# Mutating an antibody Fv against a DUF192 protein

Our target is a DUF192 domain-containing protein from a Candidatus Pacearchaeota archaeon: MVVDFSFKLKNKIITLKVKKLTTIMQQSSGLMFKKKSPSLLFIQKKPVRHSIHSFFCKPFIAIWLLNDKIIDIKLINSNQASIKPKEKFNKLLEIPNNTKEFKEILKFVDDTANI

Our starting binder is an antibody Fv: VH: QVQLQQSDAELVKPGASVKISCKASGYTFTDFYMHWAKQKPEQGLEWIGYIDPENGNTKYNEKFKGKATLTADKSSSTAYMQLNSLTSEDSAVYFCKRGILGHWGQGTTLTVSS VL: DIQMTQSPASLSVSVGETVTITCRASENIGIELAWYQQKQGKSPQLLVYAIDLLEDGVPSRFSGSGSGTQYSLKINSLQSEDFGSYYCQHFYKYPRTFGGGTRLEIK

The two are predicted to dock like this:
């Protein structure tokens, strides 16, 4: 189901359409082998620090959140193994490079290291 | 429409200081870092640093620490770069730019001449 | 500091030719690379970002490619408005650095 998701980045509330997924069975299965995809929001009941990978994925922005707080943000290239956030998270937002939000968010953030 | 309007060209003597302005319009000034770059004639571009207009935090290229000072005025949506102790090596075009991938100002030519 | 080595420094070509400009980073910068075009007396303009994404309004004759440390900008069927200078820049870490530039001149 596609819904609105909002989060705070710097001092701005950003809202985008996401496909909500309640199971992170295979971290990249939502984007694997896809030329185009909507933004994906993975939700966990408990905080975890699982790795993701980008094999067979187009580039995307990954945003890890604990509740409403951004824990980490990374620009993920294709074919990277074992990508982990700084801390535990219970939400993972994946913004594929075919979306308008990919360009807008990349231009909004100057450096993922600033988070 | 995003627009960055820089102050006019400057002709100054060695040892002076100059303050270049960059007035932003068409977006929320405090949402983006303002970066500055230097371009000497027939040479490449150098990144000077940035300022976060929200809180005044800065980061400088080590080469420009002590030479450049970045400030921002939220109320006028204007970023400033002051250059101190000018020498002929400071003669260049200086650009402001919104973020690393954003719009550029038109440039401000600084000529330091004896 | 990440060094961006750009080549060639200058290139003399005719309208209709295809050119490739290269940029090498001193370390892996992933996809955090942009290309700028600067016409004489103007400010730089973003052409390509994240290796291969075209900025709005940029003609499809421009394309970017690369990975890791080696990156290229390709211009197919050069037009007269394409002459000028081209710069790569990384946005992987601080300080930000630019390539030395490529001046593209009419033959």
């Amino acid at each position: 189901m596609v819904v609105d998701f909002s989060f705070k980045l710097k001092n701005k509330i950003i809202t985008l359409k996401v496909k909500k997924l309640t199971t992170i069975m295979q971290q990249s299965s939502g984007l694997m082998f896809k030329k185009k995809s909507p933004s994906l929001l993975f939700i966990q009941k408990k905080p975890v620090r699982h790795s993701i990978h980008s094999f067979f994925c187009k580039p995307f922005i990954a945003i890890w959140l604990l509740n409403d707080k951004i824990i980490d943000i990374k620009l993920i290239n294709s074919n990277q193994a074992s990508i982990k956030p700084k801390e535990k998270f219970n939400k993972l937002l994946e913004i594929p490079n075919n979306t308008k939000e990919f360009k807008e968010i990349l231009k909004f953030v100057d450096d993922t290291a600033n988070i | 429409q995003v627009q960055l309007q820089q102050s006019d060209a400057e002709l100054v003597k060695p040892g002076a200081s100059v303050k270049i302005s960059c007035k932003a319009s068409g977006y929320t000034f405090t949402d983006f870092y303002m970066h500055w770059a230097k371009q000497k004639p027939e040479q490449g571009l150098e990144w000077i640093g940035y300022i976060d207009p929200e809180n005044g935090n800065t980061k400088y290229n080590e080469k420009f620490k002590g030479k450049a000072t970045l400030t921002a005025d939220k109320s006028s949506s204007t970023a400033y770069m002051q250059l101190n102790s000018l020498t002929s090596e400071d003669s260049a075009v200086y650009f402001c730019k919104r973020g690393i991938l954003g719009h550029w100002g038109q440039g401000t030519t600084l000529t330091v001449s004896s | 500091d990440i060094q961006m080595t750009q080549s060639p420094a200058s290139l003399s070509v005719s309208v209709g030719e295809t050119v490739t400009i290269t940029c090498r980073a001193s370390e892996n910068i992933g996809i955090e690379l942009a290309w700028y075009q600067q016409k004489q007396g103007k400010s730089p303009q973003l052409l390509v970002y994240a290796i291969d994404l075209l900025e709005d309004g940029v003609p499809s004759r421009f394309s970017g490619s690369g990975s890791g440390t080696q990156y290229s900008l390709k211009i197919n069927s050069l037009q007269s408005e394409d002459f000028g200078s081209y710069y790569c820049q990384h946005f992987y870490k601080y300080p930000r650095t630019f390539g030395g530039g490529t001046r593209l001149e009419i033959k």

HC and LC mark the binder's heavy and light chains, each numbered sequentially; residues without a prefix are the target's. The site spans a helical stretch from F102 to F108, the strand residue L75, and loop residues including N11, P59, N77 and D110.

Every structure and every shift in binding here is computed, and none has been measured. Each step mutates the template, our best design so far, and is compared with it.

## Step 1: HC F32→V

With HC F32→V, computed binding goes down. The phenylalanine, in CDR-H1, rests against F108, and the variant has no reliable pose. Valine is probably too short to replace that aromatic contact, so we keep the template.

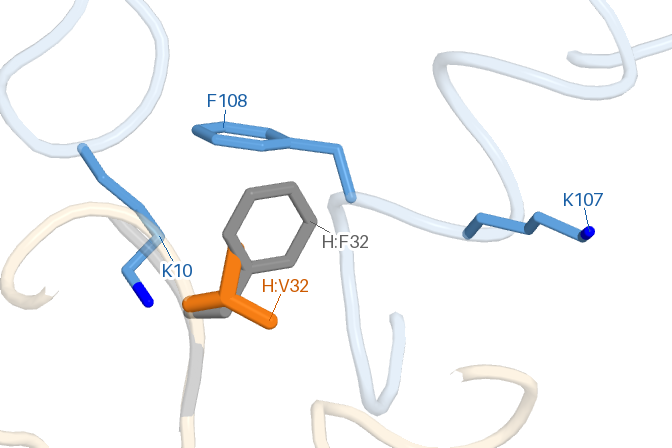
HC F32→V laid onto the earlier pose near K10, K107 and F108, with the old side chain gray, the new one orange and target residues blue. Dashes in these pictures mark polar contacts in a single prediction; the text follows the consensus of the predictions, so the two can differ.

## Step 2: HC F32→E

HC F32→E is expected to be a far weaker binder. Again the model cannot place the complex with confidence. Glutamate removes the ring and brings a charge, which plausibly suits the nonpolar F108 even less than valine does.

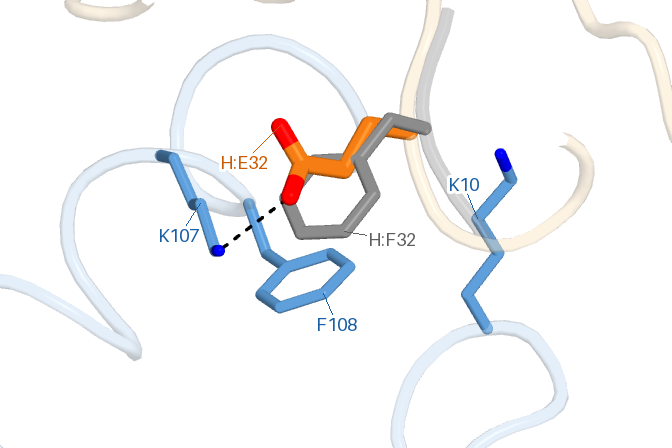
HC F32→E with K10, K107 and F108.

## Step 3: HC Y33→H

HC Y33→H scores above the template. This CDR-H1 tyrosine only packs against D110. Histidine keeps that contact, hydrogen-bonds to D110 and D111, and also bonds to D110 through its own backbone. A compact ring that donates hydrogen bonds seems well matched to this acidic loop, and we carry it forward.

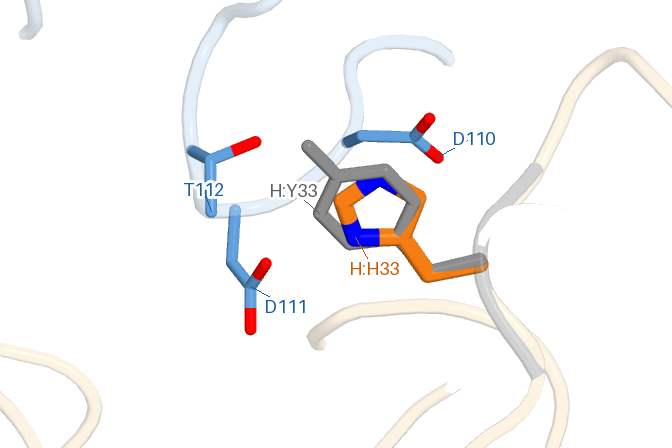
HC Y33→H with D110, D111 and T112, the old binder laid onto the new pose.

## Step 4: LC I31→Y

Computed binding drops sharply with LC I31→Y. The isoleucine, in CDR-L1, nestles against P59, L75 and N77. Tyrosine may be too large for that spot, though the variant's pose is too uncertain to show it.

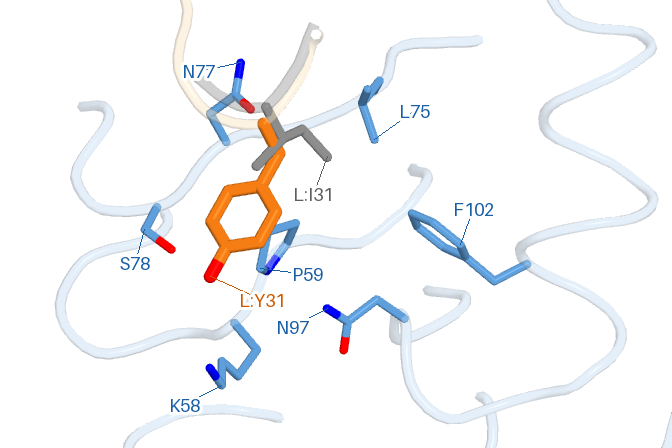
LC I31→Y among P59, L75, N77 and F102.

## Step 5: LC I31→T + LC D56→G

The pair LC I31→T + LC D56→G scores far below the template. Threonine offers less nonpolar surface to P59 and L75, while glycine removes a CDR-L2 salt bridge to K103. No dependable pose emerges, and either mutation could be responsible.

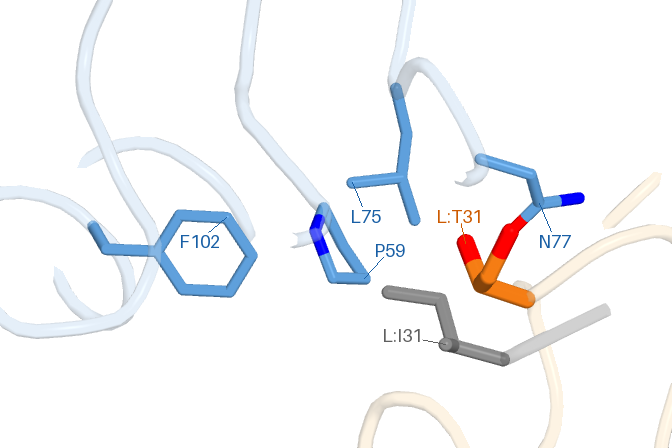
LC I31→T with P59, L75, N77 and F102.

## Step 6: LC I31→L + LC Y94→N

With LC I31→L + LC Y94→N, we expect a much weaker binder. Leucine keeps isoleucine's size but branches differently. Asparagine replaces a CDR-L3 tyrosine that packs on D111 and hydrogen-bonds to it. The binding arrangement becomes uncertain, and we cannot separate the two effects.

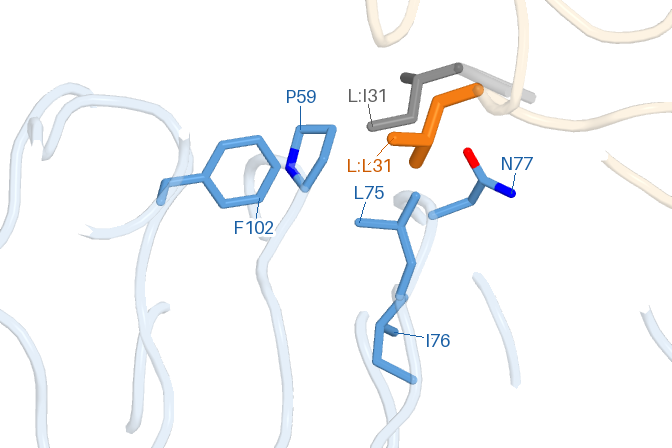
LC I31→L with P59, L75, N77 and F102.

## Step 7: LC G30→L

LC G30→L sends computed binding far down. This CDR-L1 glycine just grazes N77, and the variant finds no convincing pose. There may be little room for a side chain, or the loop may need a backbone shape that glycine adopts easily.

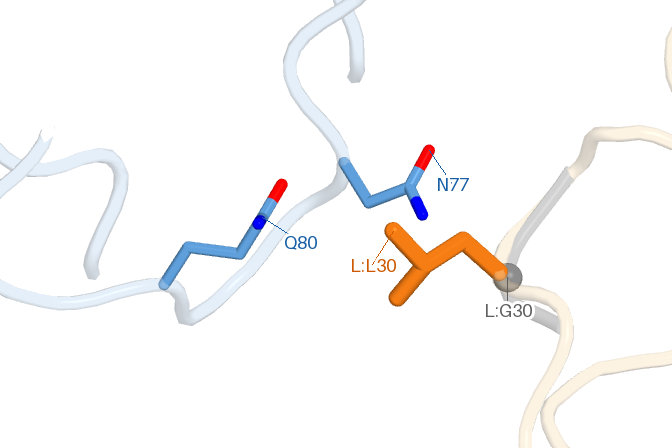
LC G30→L laid onto the earlier pose, beside N77 and Q80.

## Step 8: LC G30→R

LC G30→R also scores well below the template. Arginine could in principle hydrogen-bond to N77, yet the complex is left unresolved. Since a nonpolar and a charged replacement fare alike, bulk or backbone geometry is a likelier cause than polarity.

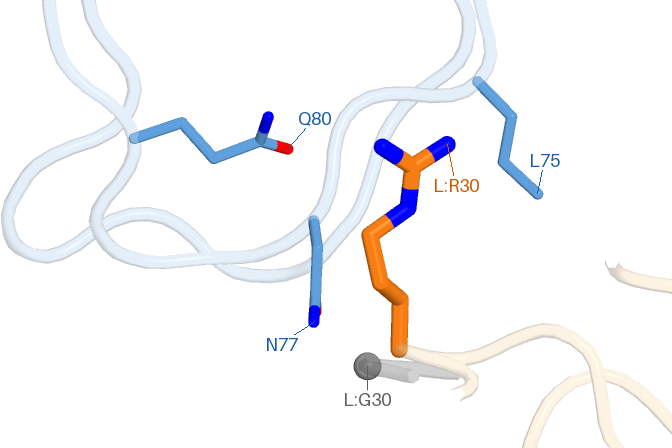
LC G30→R with L75, N77 and Q80.

## Step 9: LC F91→Y

For LC F91→Y, computed binding falls steeply. This CDR-L3 phenylalanine only brushes L75, which hardly explains so large a loss. The added hydroxyl might crowd a tight space, but we have no trustworthy pose to check.

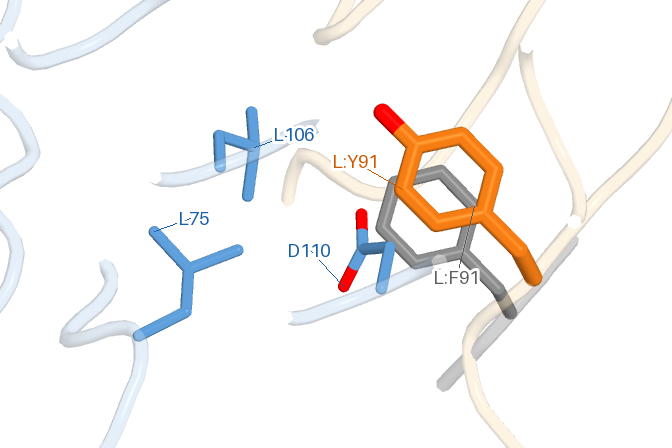
LC F91→Y with L75, L106 and D110.

## Step 10: HC L101→M

HC L101→M leaves computed binding about level. Both side chains pack against L106 from CDR-H3, and elsewhere LC I31 picks up a contact with F102. Either flexible nonpolar residue appears to serve, so the template keeps leucine.

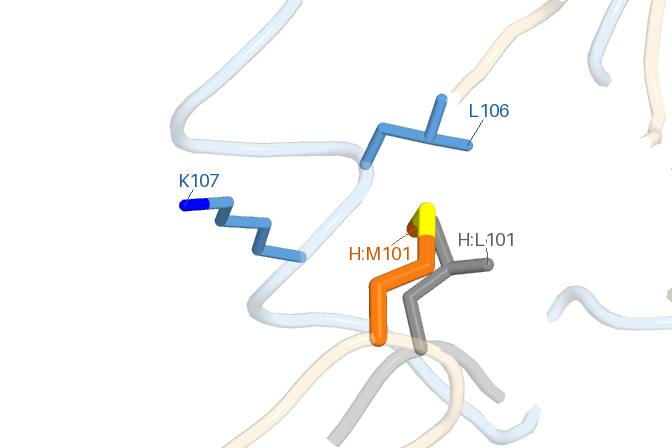
HC L101→M with L106 and K107.

## Step 11: HC I100→T

With HC I100→T, computed binding goes up. In the template, this CDR-H3 isoleucine packs against D110; threonine instead hydrogen-bonds to it through the binder's backbone. The smaller, more polar side chain may help the loop settle beside the aspartate. This becomes our template.

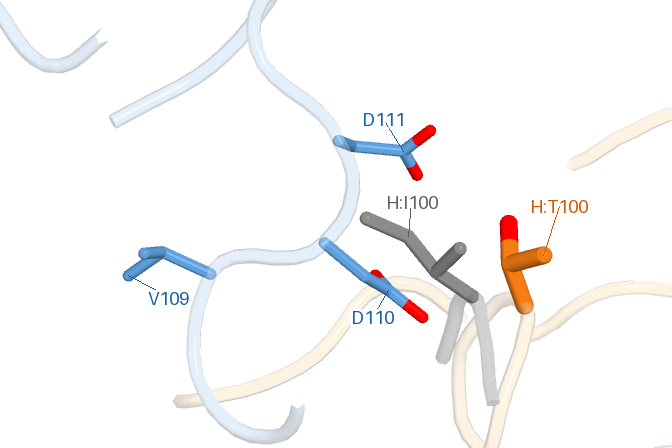
HC I100→T with V109, D110 and D111.

## Step 12: HC T100→V + LC I31→E

HC T100→V + LC I31→E is predicted to bind far more weakly. Valine trades threonine's hydroxyl for a methyl near D110. Glutamate puts a charge where isoleucine packs on P59 and L75 and bonds to N77 through its backbone. Both changes could hurt, and without a credible pose we cannot say which does.

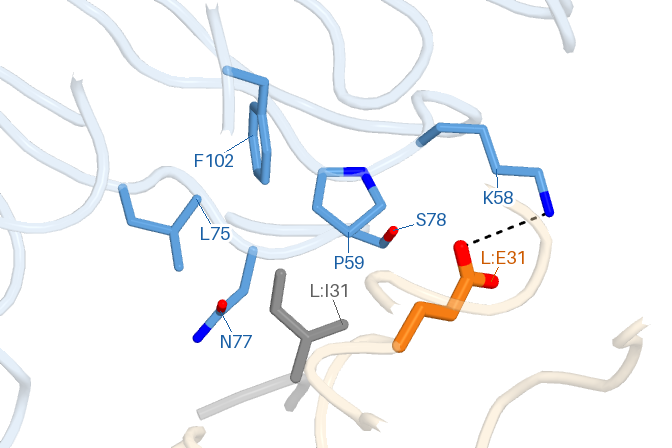
LC I31→E among P59, L75, N77 and F102.

## Step 13: LC E32→Q + LC L33→V

Together, LC E32→Q + LC L33→V score above the template. In CDR-L1, glutamine keeps glutamate's packing on L75 and adds hydrogen bonds to N77 and N114, as suits an amide that can both donate and accept. LC residue 33 has no lasting target contact before or after. Elsewhere, HC D31 gains a hydrogen bond to the backbone of N11.

Glutamine offers the more visible explanation, but neither mutation is tested alone. Both go forward.

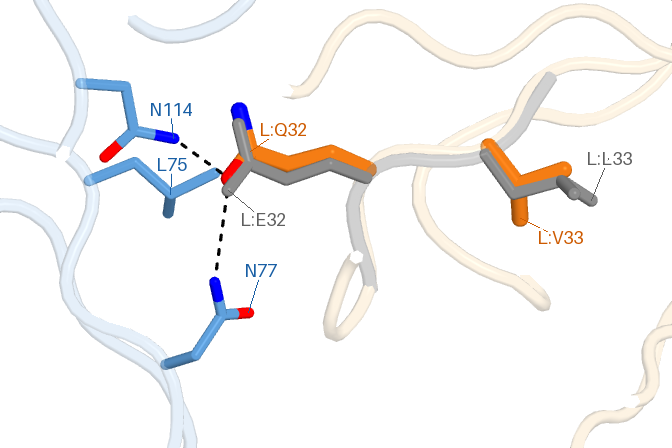
LC E32→Q + LC L33→V with L75, N77 and N114.

## Step 14: HC F32→V + LC Y92→R

Computed binding goes down for HC F32→V + LC Y92→R. Where phenylalanine packs on F108, valine only skims F108 and D111. In CDR-L3, tyrosine lightly touches N77, N114 and I115, while arginine reaches only N77. The loss agrees with step 1, although arginine may contribute too.

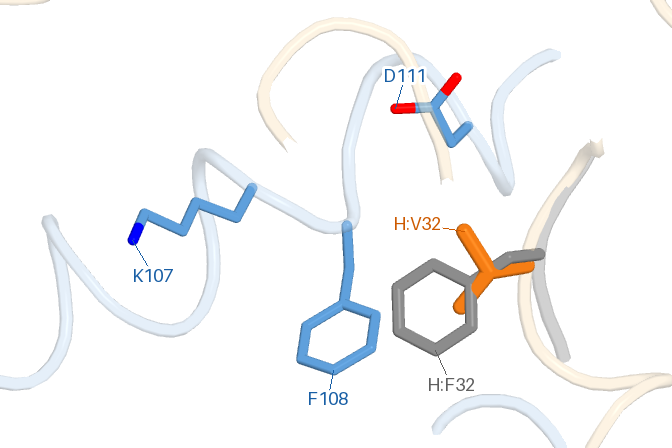
HC F32→V with K107, F108 and D111.

## Step 15: HC D52→Q

HC D52→Q scores about even with the template. This CDR-H2 aspartate is only faintly in contact with K10, and glutamine has no steady partner. HC D31 gains a bond from its backbone to K10 but loses the one to N11's backbone, and LC R96 loses its bond to D110's backbone. The template stands.

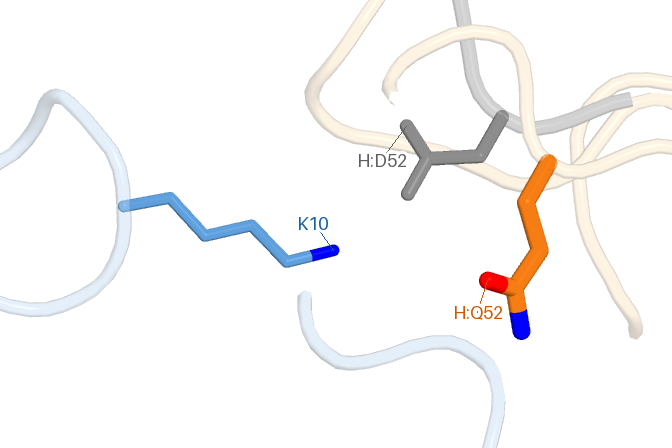
HC D52→Q beside K10.

## Step 16: HC D52→S

With HC D52→S, computed binding is essentially unchanged. Serine makes no steady target contact either, and the same hydrogen bonds shift at HC D31 and LC R96. The aspartate's charge apparently adds little here, and we leave the template as it is.

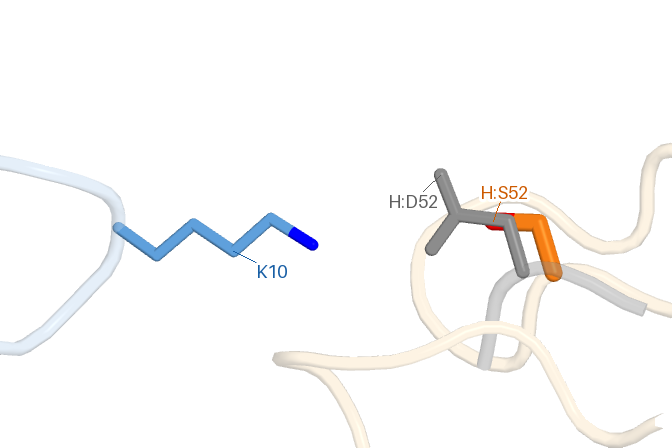
HC D52→S beside K10.

## The resulting design

The best design comes from step 13 and carries HC Y33→H + HC I100→T + LC E32→Q + LC L33→V. It is expected to be a far stronger binder than the start, with an interface modelled at moderate confidence.

Its sequence is: VH: QVQLQQSDAELVKPGASVKISCKASGYTFTDFHMHWAKQKPEQGLEWIGYIDPENGNTKYNEKFKGKATLTADKSSSTAYMQLNSLTSEDSAVYFCKRGTLGHWGQGTTLTVSS VL: DIQMTQSPASLSVSVGETVTITCRASENIGIQVAWYQQKQGKSPQLLVYAIDLLEDGVPSRFSGSGSGTQYSLKINSLQSEDFGSYYCQHFYKYPRTFGGGTRLEIK

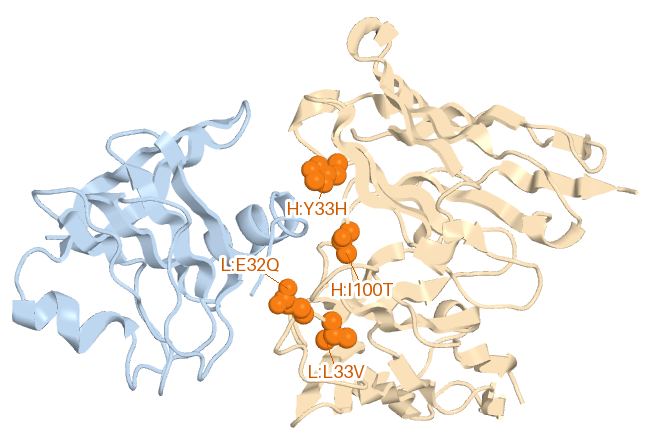
The final complex, with the target pale blue, the binder pale orange and the side chains that differ from the start as orange spheres.

## What this target wants

At the acidic loop, the predictions favor compact polar residues. In the final model, HC H33 hydrogen-bonds to D111, the backbones of HC T100 and HC L101 bond to D110, and LC R96 bonds to D110's backbone.

Along the helical stretch, they favor an aromatic ring at HC 32 against F108, and leucine or methionine at HC 101 against L106. LC Y49, LC L53 and LC F91 add packing, and LC E55 forms a salt bridge with K107. At the edge, HC D31 hydrogen-bonds to N11, while HC 52 tolerates glutamine or serine.

Around P59, L75 and N77, they favor isoleucine at LC 31, although only tyrosine is tried there alone. They also favor an amide at LC 32 that reaches N77 and N114, tested only alongside LC V33.

What they argue against is a small or acidic residue at HC 32, a bulky side chain at LC 30, and tyrosine at LC 31 or LC 91. Even positions that scarcely touch the target can leave little room for change.